# Side-chain changes in a minibinder against an IrrE N-terminal-like domain-containing protein

The target, from Candidatus Saccharibacteria: MNLEFVEKLRNDFPQFNFEEGDDFYWSKKENTIFFEPESSNFHLLILHELAHALLGHEDFWLDIELLKMESEAWELVRNNLTEQYGFCFNSNLSESKLDTYRDWLHKRSLCPKCKLNGFQQKDLMYKCPACGTEWRNNDSRFKSLRRKIK

The starting binder, 83 residues long: NSSRFREFDKFMFKLLDKPLSLDEVLEEAKRKMKELGLEDEAAEAYLEMVKKLLEETGDSLKEKRQQFIQAIVIVLDALRLQQ

A model of the two together, with the target as the first chain:
Amino acid sequence: MNLEFVEKLRNDFPQFNFEEGDDFYWSKKENTIFFEPESSNFHLLILHELAHALLGHEDFWLDIELLKMESEAWELVRNNLTEQYGFCFNSNLSESKLDTYRDWLHKRSLCPKCKLNGFQQKDLMYKCPACGTEWRNNDSRFKSLRRKIK
Amino acid sequence: NSSRFREFDKFMFKLLDKPLSLDEVLEEAKRKMKELGLEDEAAEAYLEMVKKLLEETGDSLKEKRQQFIQAIVIVLDALRLQQ
Repeated sequence: MNLEFVEKLRNDFPQFNFEEGDDFYWSKKENTIFFEPESSNFHLLILHELAHALLGHEDFWLDIELLKMESEAWELVRNNLTEQYGFCFNSNLSESKLDTYRDWLHKRSLCPKCKLNGFQQKDLMYKCPACGTEWRNNDSRFKSLRRKIK
Repeated sequence: NSSRFREFDKFMFKLLDKPLSLDEVLEEAKRKMKELGLEDEAAEAYLEMVKKLLEETGDSLKEKRQQFIQAIVIVLDALRLQQ
């Protein structure tokens, strides 16, 4: 059932590779959509990664660009892909997933001293406009948050 | 509910590549906040502070604009998280 849908996507999009893995993600470098075959919501999640592939999503320099790319991918699923493949779009799923990125961005931006939200400088550096504290976050691609105050 | 914040974010994302000044970005954000019923005096005052600090950095206008848009999205999301 899920693997049958993957075969349909392979046939419809021969320009991409589809590989079984531990999670759902798009790798521009490997030109590969990875999927977890036993996931609930399988159809919407794999279409989301296909949307990243179709939109050509890749690296970014600001943390906000990750949220933007996730939002764009869900919009393509909502507006095009679910209708094309005959699935109902689940707004609760997409909003829940987007909220995880909003929460992630919020946590990275919180000043460790005064708790006001900062703004991103270059790379992974943030600065608090109120107290001037600067901190470096870990790589945006990792879900766990680690910070170094400067 | 969170749909207004999603619409706000989508609006701000469209500004990332437009050749706007920081003043113009802030005015667009305030207009959209008003349209969506998301006005907040403290958030607007905070964003003026961020704008002034970004104006003092040596970054290009494009970089400053993108950093400012990120700050705007973050601050509005903080409003969503308030109870």

The target's site includes a helical surface bearing Ile64, Leu67 and Lys68, a charged patch around Glu95 and Arg102, and a region of strands and loops presenting Asn117, Phe119 and Pro129. The binder meets it with helices 1, 3 and 4.

None of these binders has been made or tested; all structures and binding effects are predicted. Each mutant is built from, and compared with, the best design so far, called the incumbent.

## Phe13→Pro

True or false: this mutant is predicted to outperform the starting design? False, it underperforms. In helix 1, Phe13 lies against the target's Ile64, Leu67, Lys68 and Ser71, whereas proline reaches only Lys68. Lost packing is the likely cause, and proline may also distort the helix.

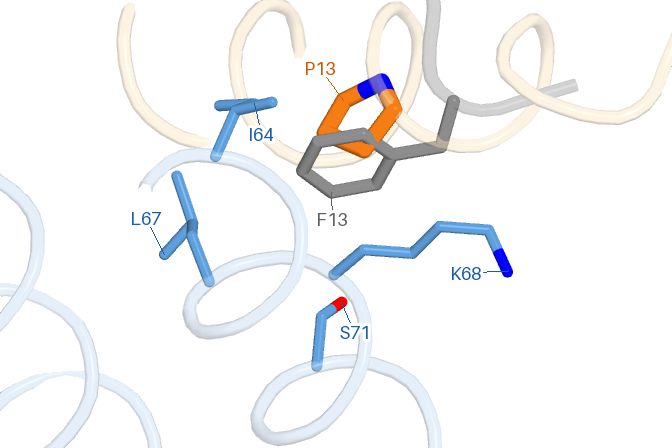
Phe13→Pro, with the old side chain gray, the new one orange, and target Ile64, Leu67, Lys68 and Ser71 blue. Each close-up shows one of several predicted models, with close polar atoms joined by dashes; the discussion ignores those that don't recur across predictions.

## Tyr46→His

Is Tyr46→His predicted to strengthen or weaken binding? To strengthen it, so this mutant becomes the incumbent. From helix 3, both rings hydrogen-bond to the backbone of target Asn117 and touch Pro129, though histidine gives up packing against Asn117. The smaller ring may make that bond more comfortably.

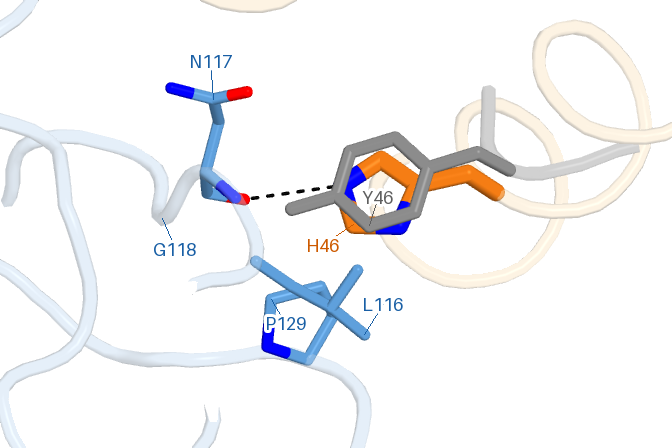
Tyr46→His beside target Asn117 and Pro129.

## His46→Phe/Ile74→Leu

Does this pair weaken the modelled interaction? Yes, severely. Phenylalanine still touches target Pro129, but its ring cannot hydrogen-bond to the Asn117 backbone. In helix 4, leucine keeps isoleucine's target partners, Leu105, Ser109 and Asn117. The missing bond is a plausible cause, but neither change is tested alone.

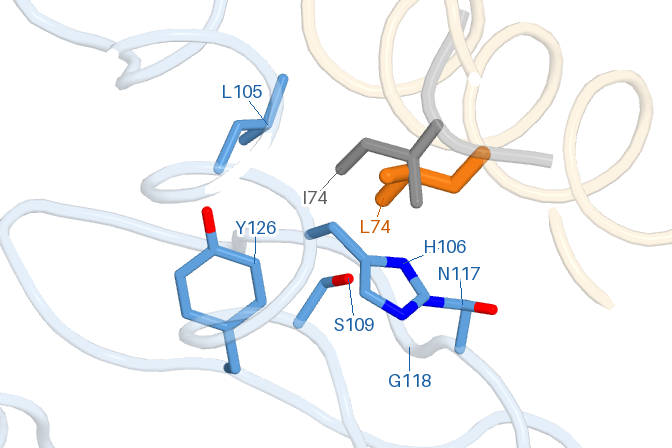
Ile74→Leu among target Leu105, Ser109 and Asn117.

## Gln70→Ile

How does this mutant compare with the incumbent in predicted affinity? It falls far short. Gln70, in helix 4, hydrogen-bonds to the target's Gln120 and Tyr126 and the backbone of Asp63 and Ile64. Isoleucine merely rests against target Leu62 and Ile64. A wholly nonpolar side chain that branches near the backbone may fit this partly polar spot poorly.

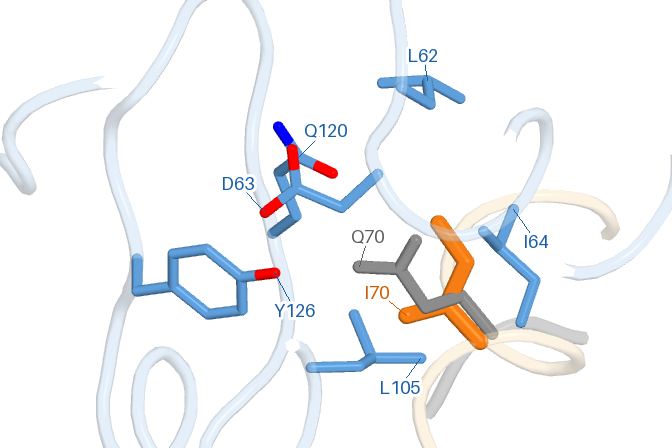
Gln70→Ile with target Asp63, Ile64, Gln120 and Tyr126.

## Gln66→Lys

True or false: Gln66→Lys is expected to improve binding? False, it does worse. Gln66, in helix 4, only grazes target Trp61 and Leu62, while lysine packs against Leu62 and forms a salt bridge with Glu65. These apparent gains leave the decline unexplained.

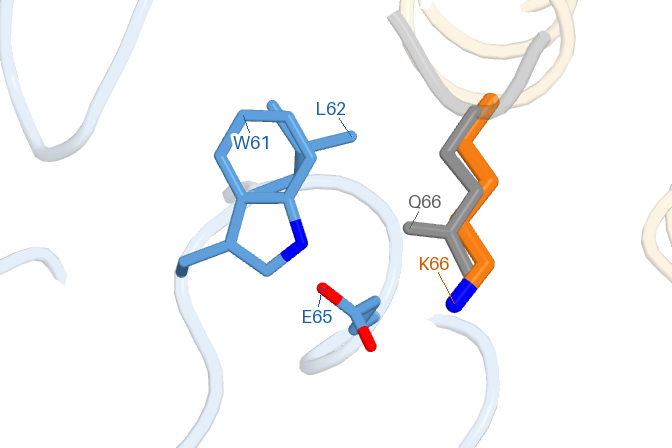
Gln66→Lys near target Trp61, Leu62 and Glu65.

## Arg6→Thr

Does predicted binding strengthen or weaken with Arg6→Thr? It strengthens greatly, and the change is carried forward. Arginine in helix 1 forms a salt bridge with target Glu95, whereas threonine hydrogen-bonds to both Glu95 and Arg102. The binder's Ser2 and Ser3 also gain hydrogen bonds to target Arg78 and Glu95, respectively. A short, neutral side chain probably lets the binder's N-terminus settle against this patch of mixed charge, outweighing the bonds its Gln67 and Gln70 lose to the target's backbone.

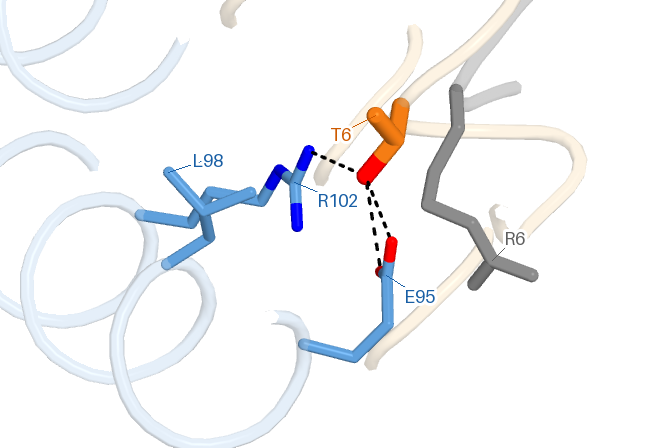
Arg6→Thr facing target Glu95, Leu98 and Arg102.

## Phe13→Ile

Does Phe13→Ile weaken the computed interaction? Yes, by a wide margin. Isoleucine retains target Leu67 and Lys68 but misses Ile64, and the binder's Ser2 and Ser3 lose their new hydrogen bonds. Together with the proline result, this suggests that the position needs the ring's reach as well as its hydrophobicity.

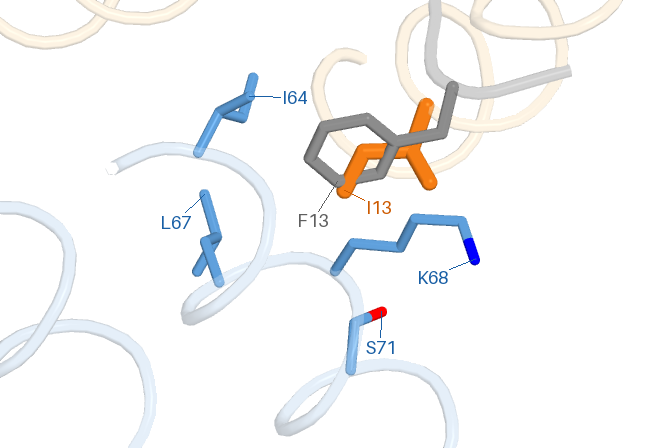
Phe13→Ile beside target Ile64, Leu67 and Lys68.

## Leu53→Ala/Leu76→Val

Where does this mutant stand in predicted affinity? It outperforms the incumbent, and both changes stay. In helix 3, alanine keeps leucine's contacts with target Phe119 and Pro129 while dropping Lys127. Position 76, in helix 4, has no lasting target contact before or after. The binder's Gln67 regains its bond to the backbone of target Gln120. Reduced crowding may help, but neither change can be credited separately.

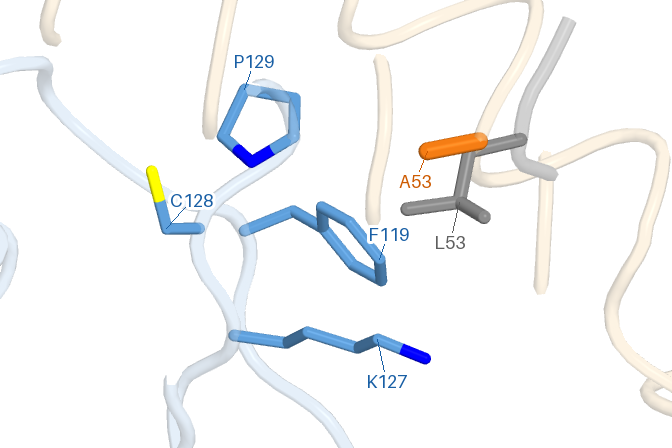
Leu53→Ala with target Phe119, Lys127 and Pro129.

## Gln67→Val

True or false: this mutant beats the incumbent in modelled binding? False, the two tie, and a tie leaves the incumbent in place. This helix 4 position trades a hydrogen bond to the backbone of target Gln120 for packing against Phe119, so that bond appears replaceable.

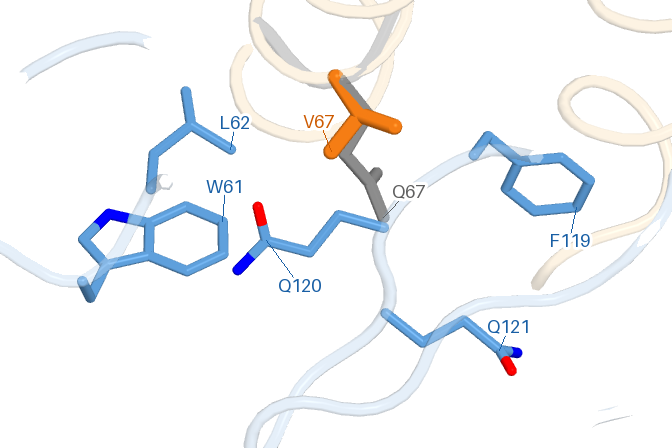
Gln67→Val near target Phe119 and Gln120.

## Phe5→Gln/Val73→Ile

Is this pair predicted to strengthen or weaken binding? Neither; it stays about the same. In helix 1, glutamine leans on target Arg102, which phenylalanine hardly reaches. In helix 4, isoleucine touches target Ile64 as valine does, while the binder's Phe13 loses that contact. Gain and loss may cancel.

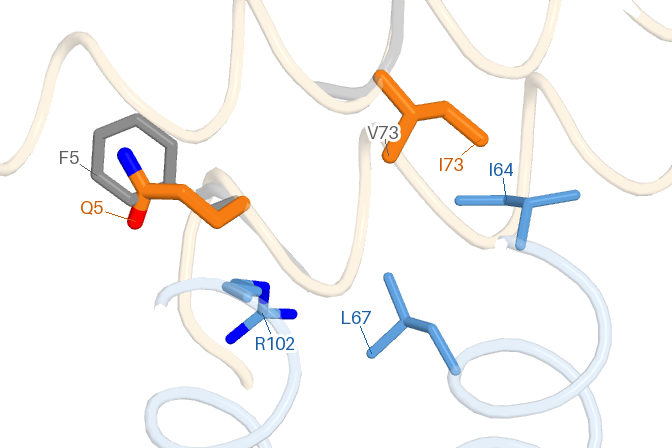
Val73→Ile and Phe5→Gln with target Ile64, Leu67 and Arg102.

## Gln70→Tyr

Does Gln70→Tyr weaken the predicted interaction? No, it is essentially unaffected. Tyrosine forfeits glutamine's hydrogen bonds but lies along target Leu62, Ile64 and Glu65. Those bonds therefore seem dispensable when a polar ring takes over, and their loss alone is unlikely to explain isoleucine's result.

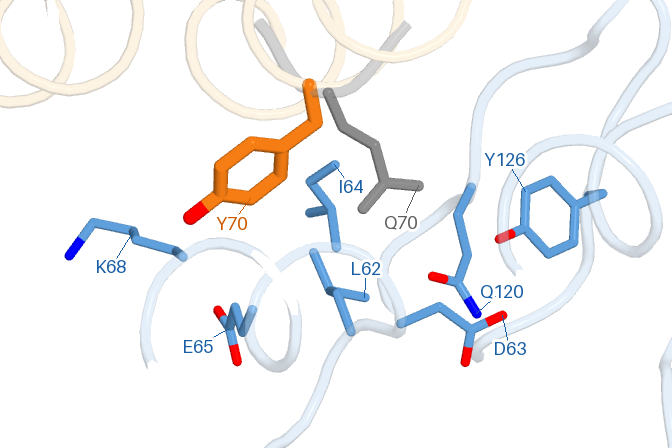
Gln70→Tyr beside target Leu62, Ile64 and Glu65.

## Phe5→Tyr/Gln67→Arg

How does this mutant's computed affinity compare with the incumbent's? It matches closely. Tyrosine, like phenylalanine, only brushes target Arg102. Arginine replaces the bond to the backbone of target Gln120 with packing against Gln120 and Gln121. Both binder positions again look tolerant.

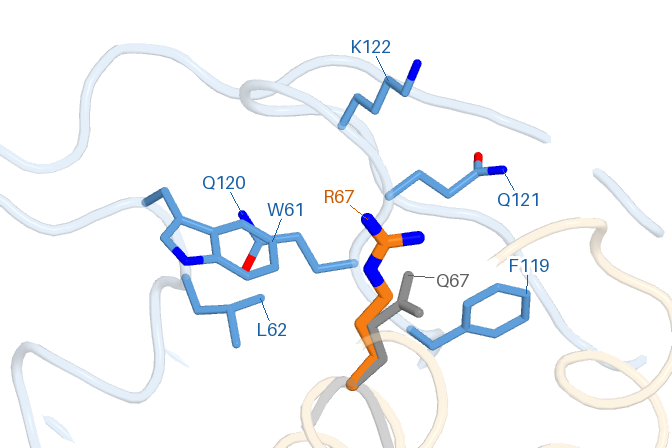
Gln67→Arg near target Gln120 and Gln121.

## Gln70→His

True or false: Gln70→His is predicted to bind better than the incumbent? False, they finish level. Histidine keeps the packing against target Leu62 and Ile64 without glutamine's hydrogen bonds. Like tyrosine, it is flat and partly polar, which may set both apart from isoleucine, although that change was made in an earlier incumbent.

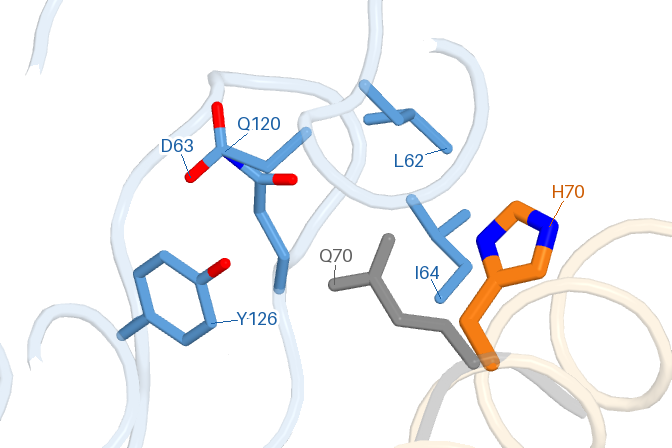
Gln70→His among target Leu62, Ile64, Gln120 and Tyr126.

## Leu16→Tyr/Leu54→Phe

Should we expect stronger or weaker binding from this pair? Neither; the prediction hardly moves. In helix 1, tyrosine keeps leucine's contact with target Lys68, adds Ile64 and hydrogen-bonds to Glu65. In helix 3, phenylalanine meets target Phe119 as leucine does. The added contacts bring no evident benefit.

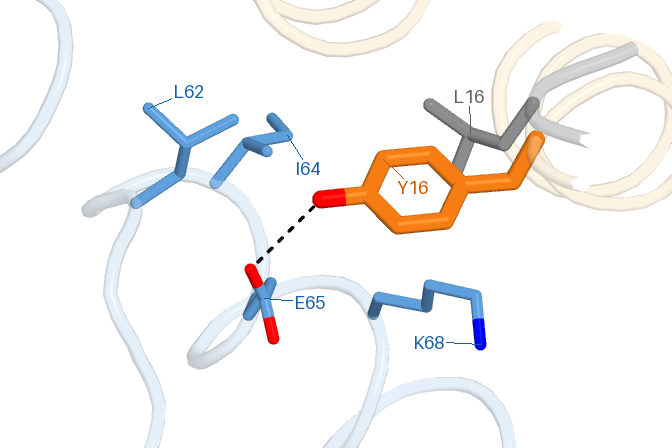
Leu16→Tyr facing target Ile64, Glu65 and Lys68.

## Gln70→Tyr/Asp77→Glu

Do these changes loosen the modelled interaction? No, it holds about steady. Tyrosine again lies along target Leu62, Ile64 and Glu65. Further along helix 4, glutamate preserves aspartate's packing and salt bridge with target Arg102, suggesting that either acid serves.

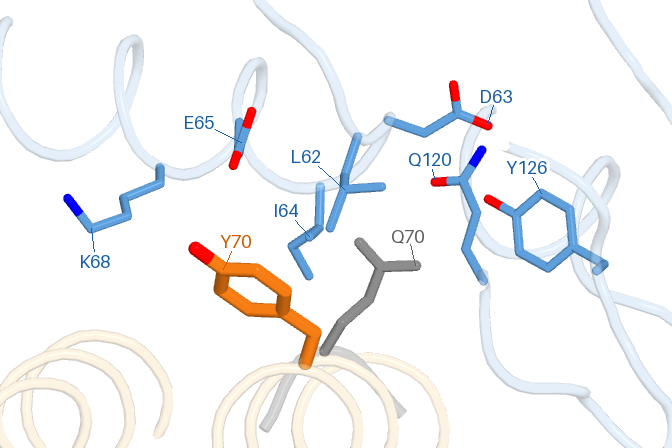
Gln70→Tyr with target Leu62, Ile64 and Glu65.

## Val75→Leu

How does Val75→Leu fare in predicted affinity? It is on a par with the incumbent. Leucine extends from helix 4 to target Asn117, which valine scarcely meets, but the binder's neighbouring Ile74 loses its own contact there. One contact seems to replace another.

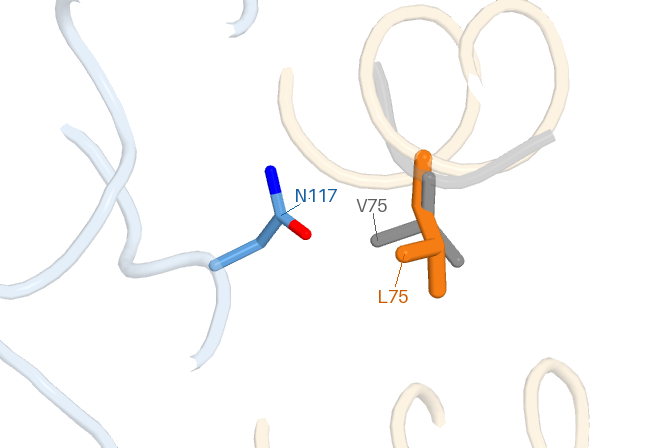
Val75→Leu beside target Asn117.

## Asp9→Lys

True or false: this mutant is expected to bind more tightly than the incumbent? False, it does far worse. Asp9, in helix 1, forms a salt bridge with target Arg102. Lysine touches target Leu67 but puts a positive charge beside that arginine, and the binder's Ser3 loses its hold on target Glu95. Turning attraction into repulsion is the likely cause.

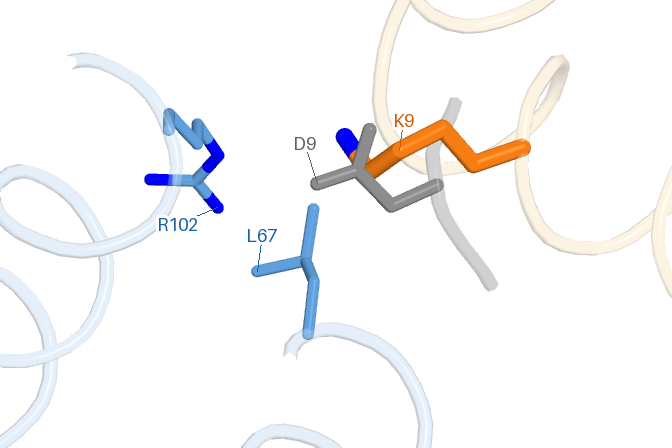
Asp9→Lys near target Leu67 and Arg102.

## Arg6→Thr/Tyr46→His/Leu53→Ala/Leu76→Val

The best design overall carries these four changes. It is predicted to bind far better than the start, and its interface is modelled with confidence.

Its sequence: NSSRFTEFDKFMFKLLDKPLSLDEVLEEAKRKMKELGLEDEAAEAHLEMVKKALEETGDSLKEKRQQFIQAIVIVVDALRLQQ

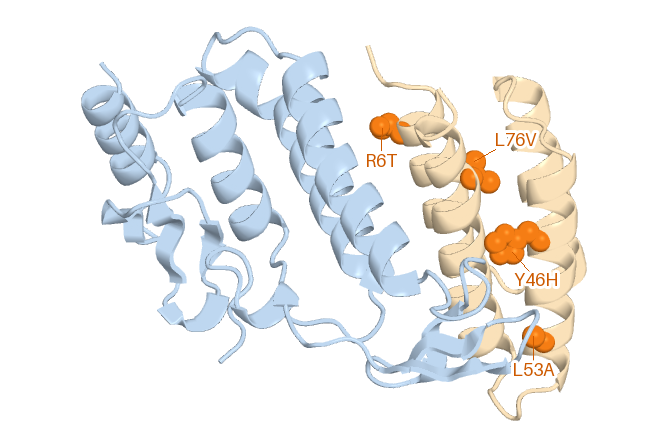
The whole final complex, with the target pale blue, the binder pale orange, and side chains that differ from the start as orange spheres.

## What this target wants from a binder

In binder helix 1, the predictions favor a short, polar threonine at position 6 for target Glu95 and Arg102, an acid at 9 for Arg102, and a phenylalanine at 13 spanning Ile64, Leu67 and Lys68. In helix 3, they favor histidine at 46, bonded to the backbone of target Asn117, with nonpolar side chains over Phe119 and Pro129. Alanine suffices at 53, at least alongside valine at 76. In helix 4, position 70 accepts glutamine, histidine or tyrosine, and either acid at 77 pairs with target Arg102.

Extra bulk at binder positions 16, 54, 73 and 75 brings no predicted gain. The changes to avoid are lysine at 9 or 66, proline or isoleucine at 13, isoleucine at 70, and phenylalanine at 46 combined with leucine at 74.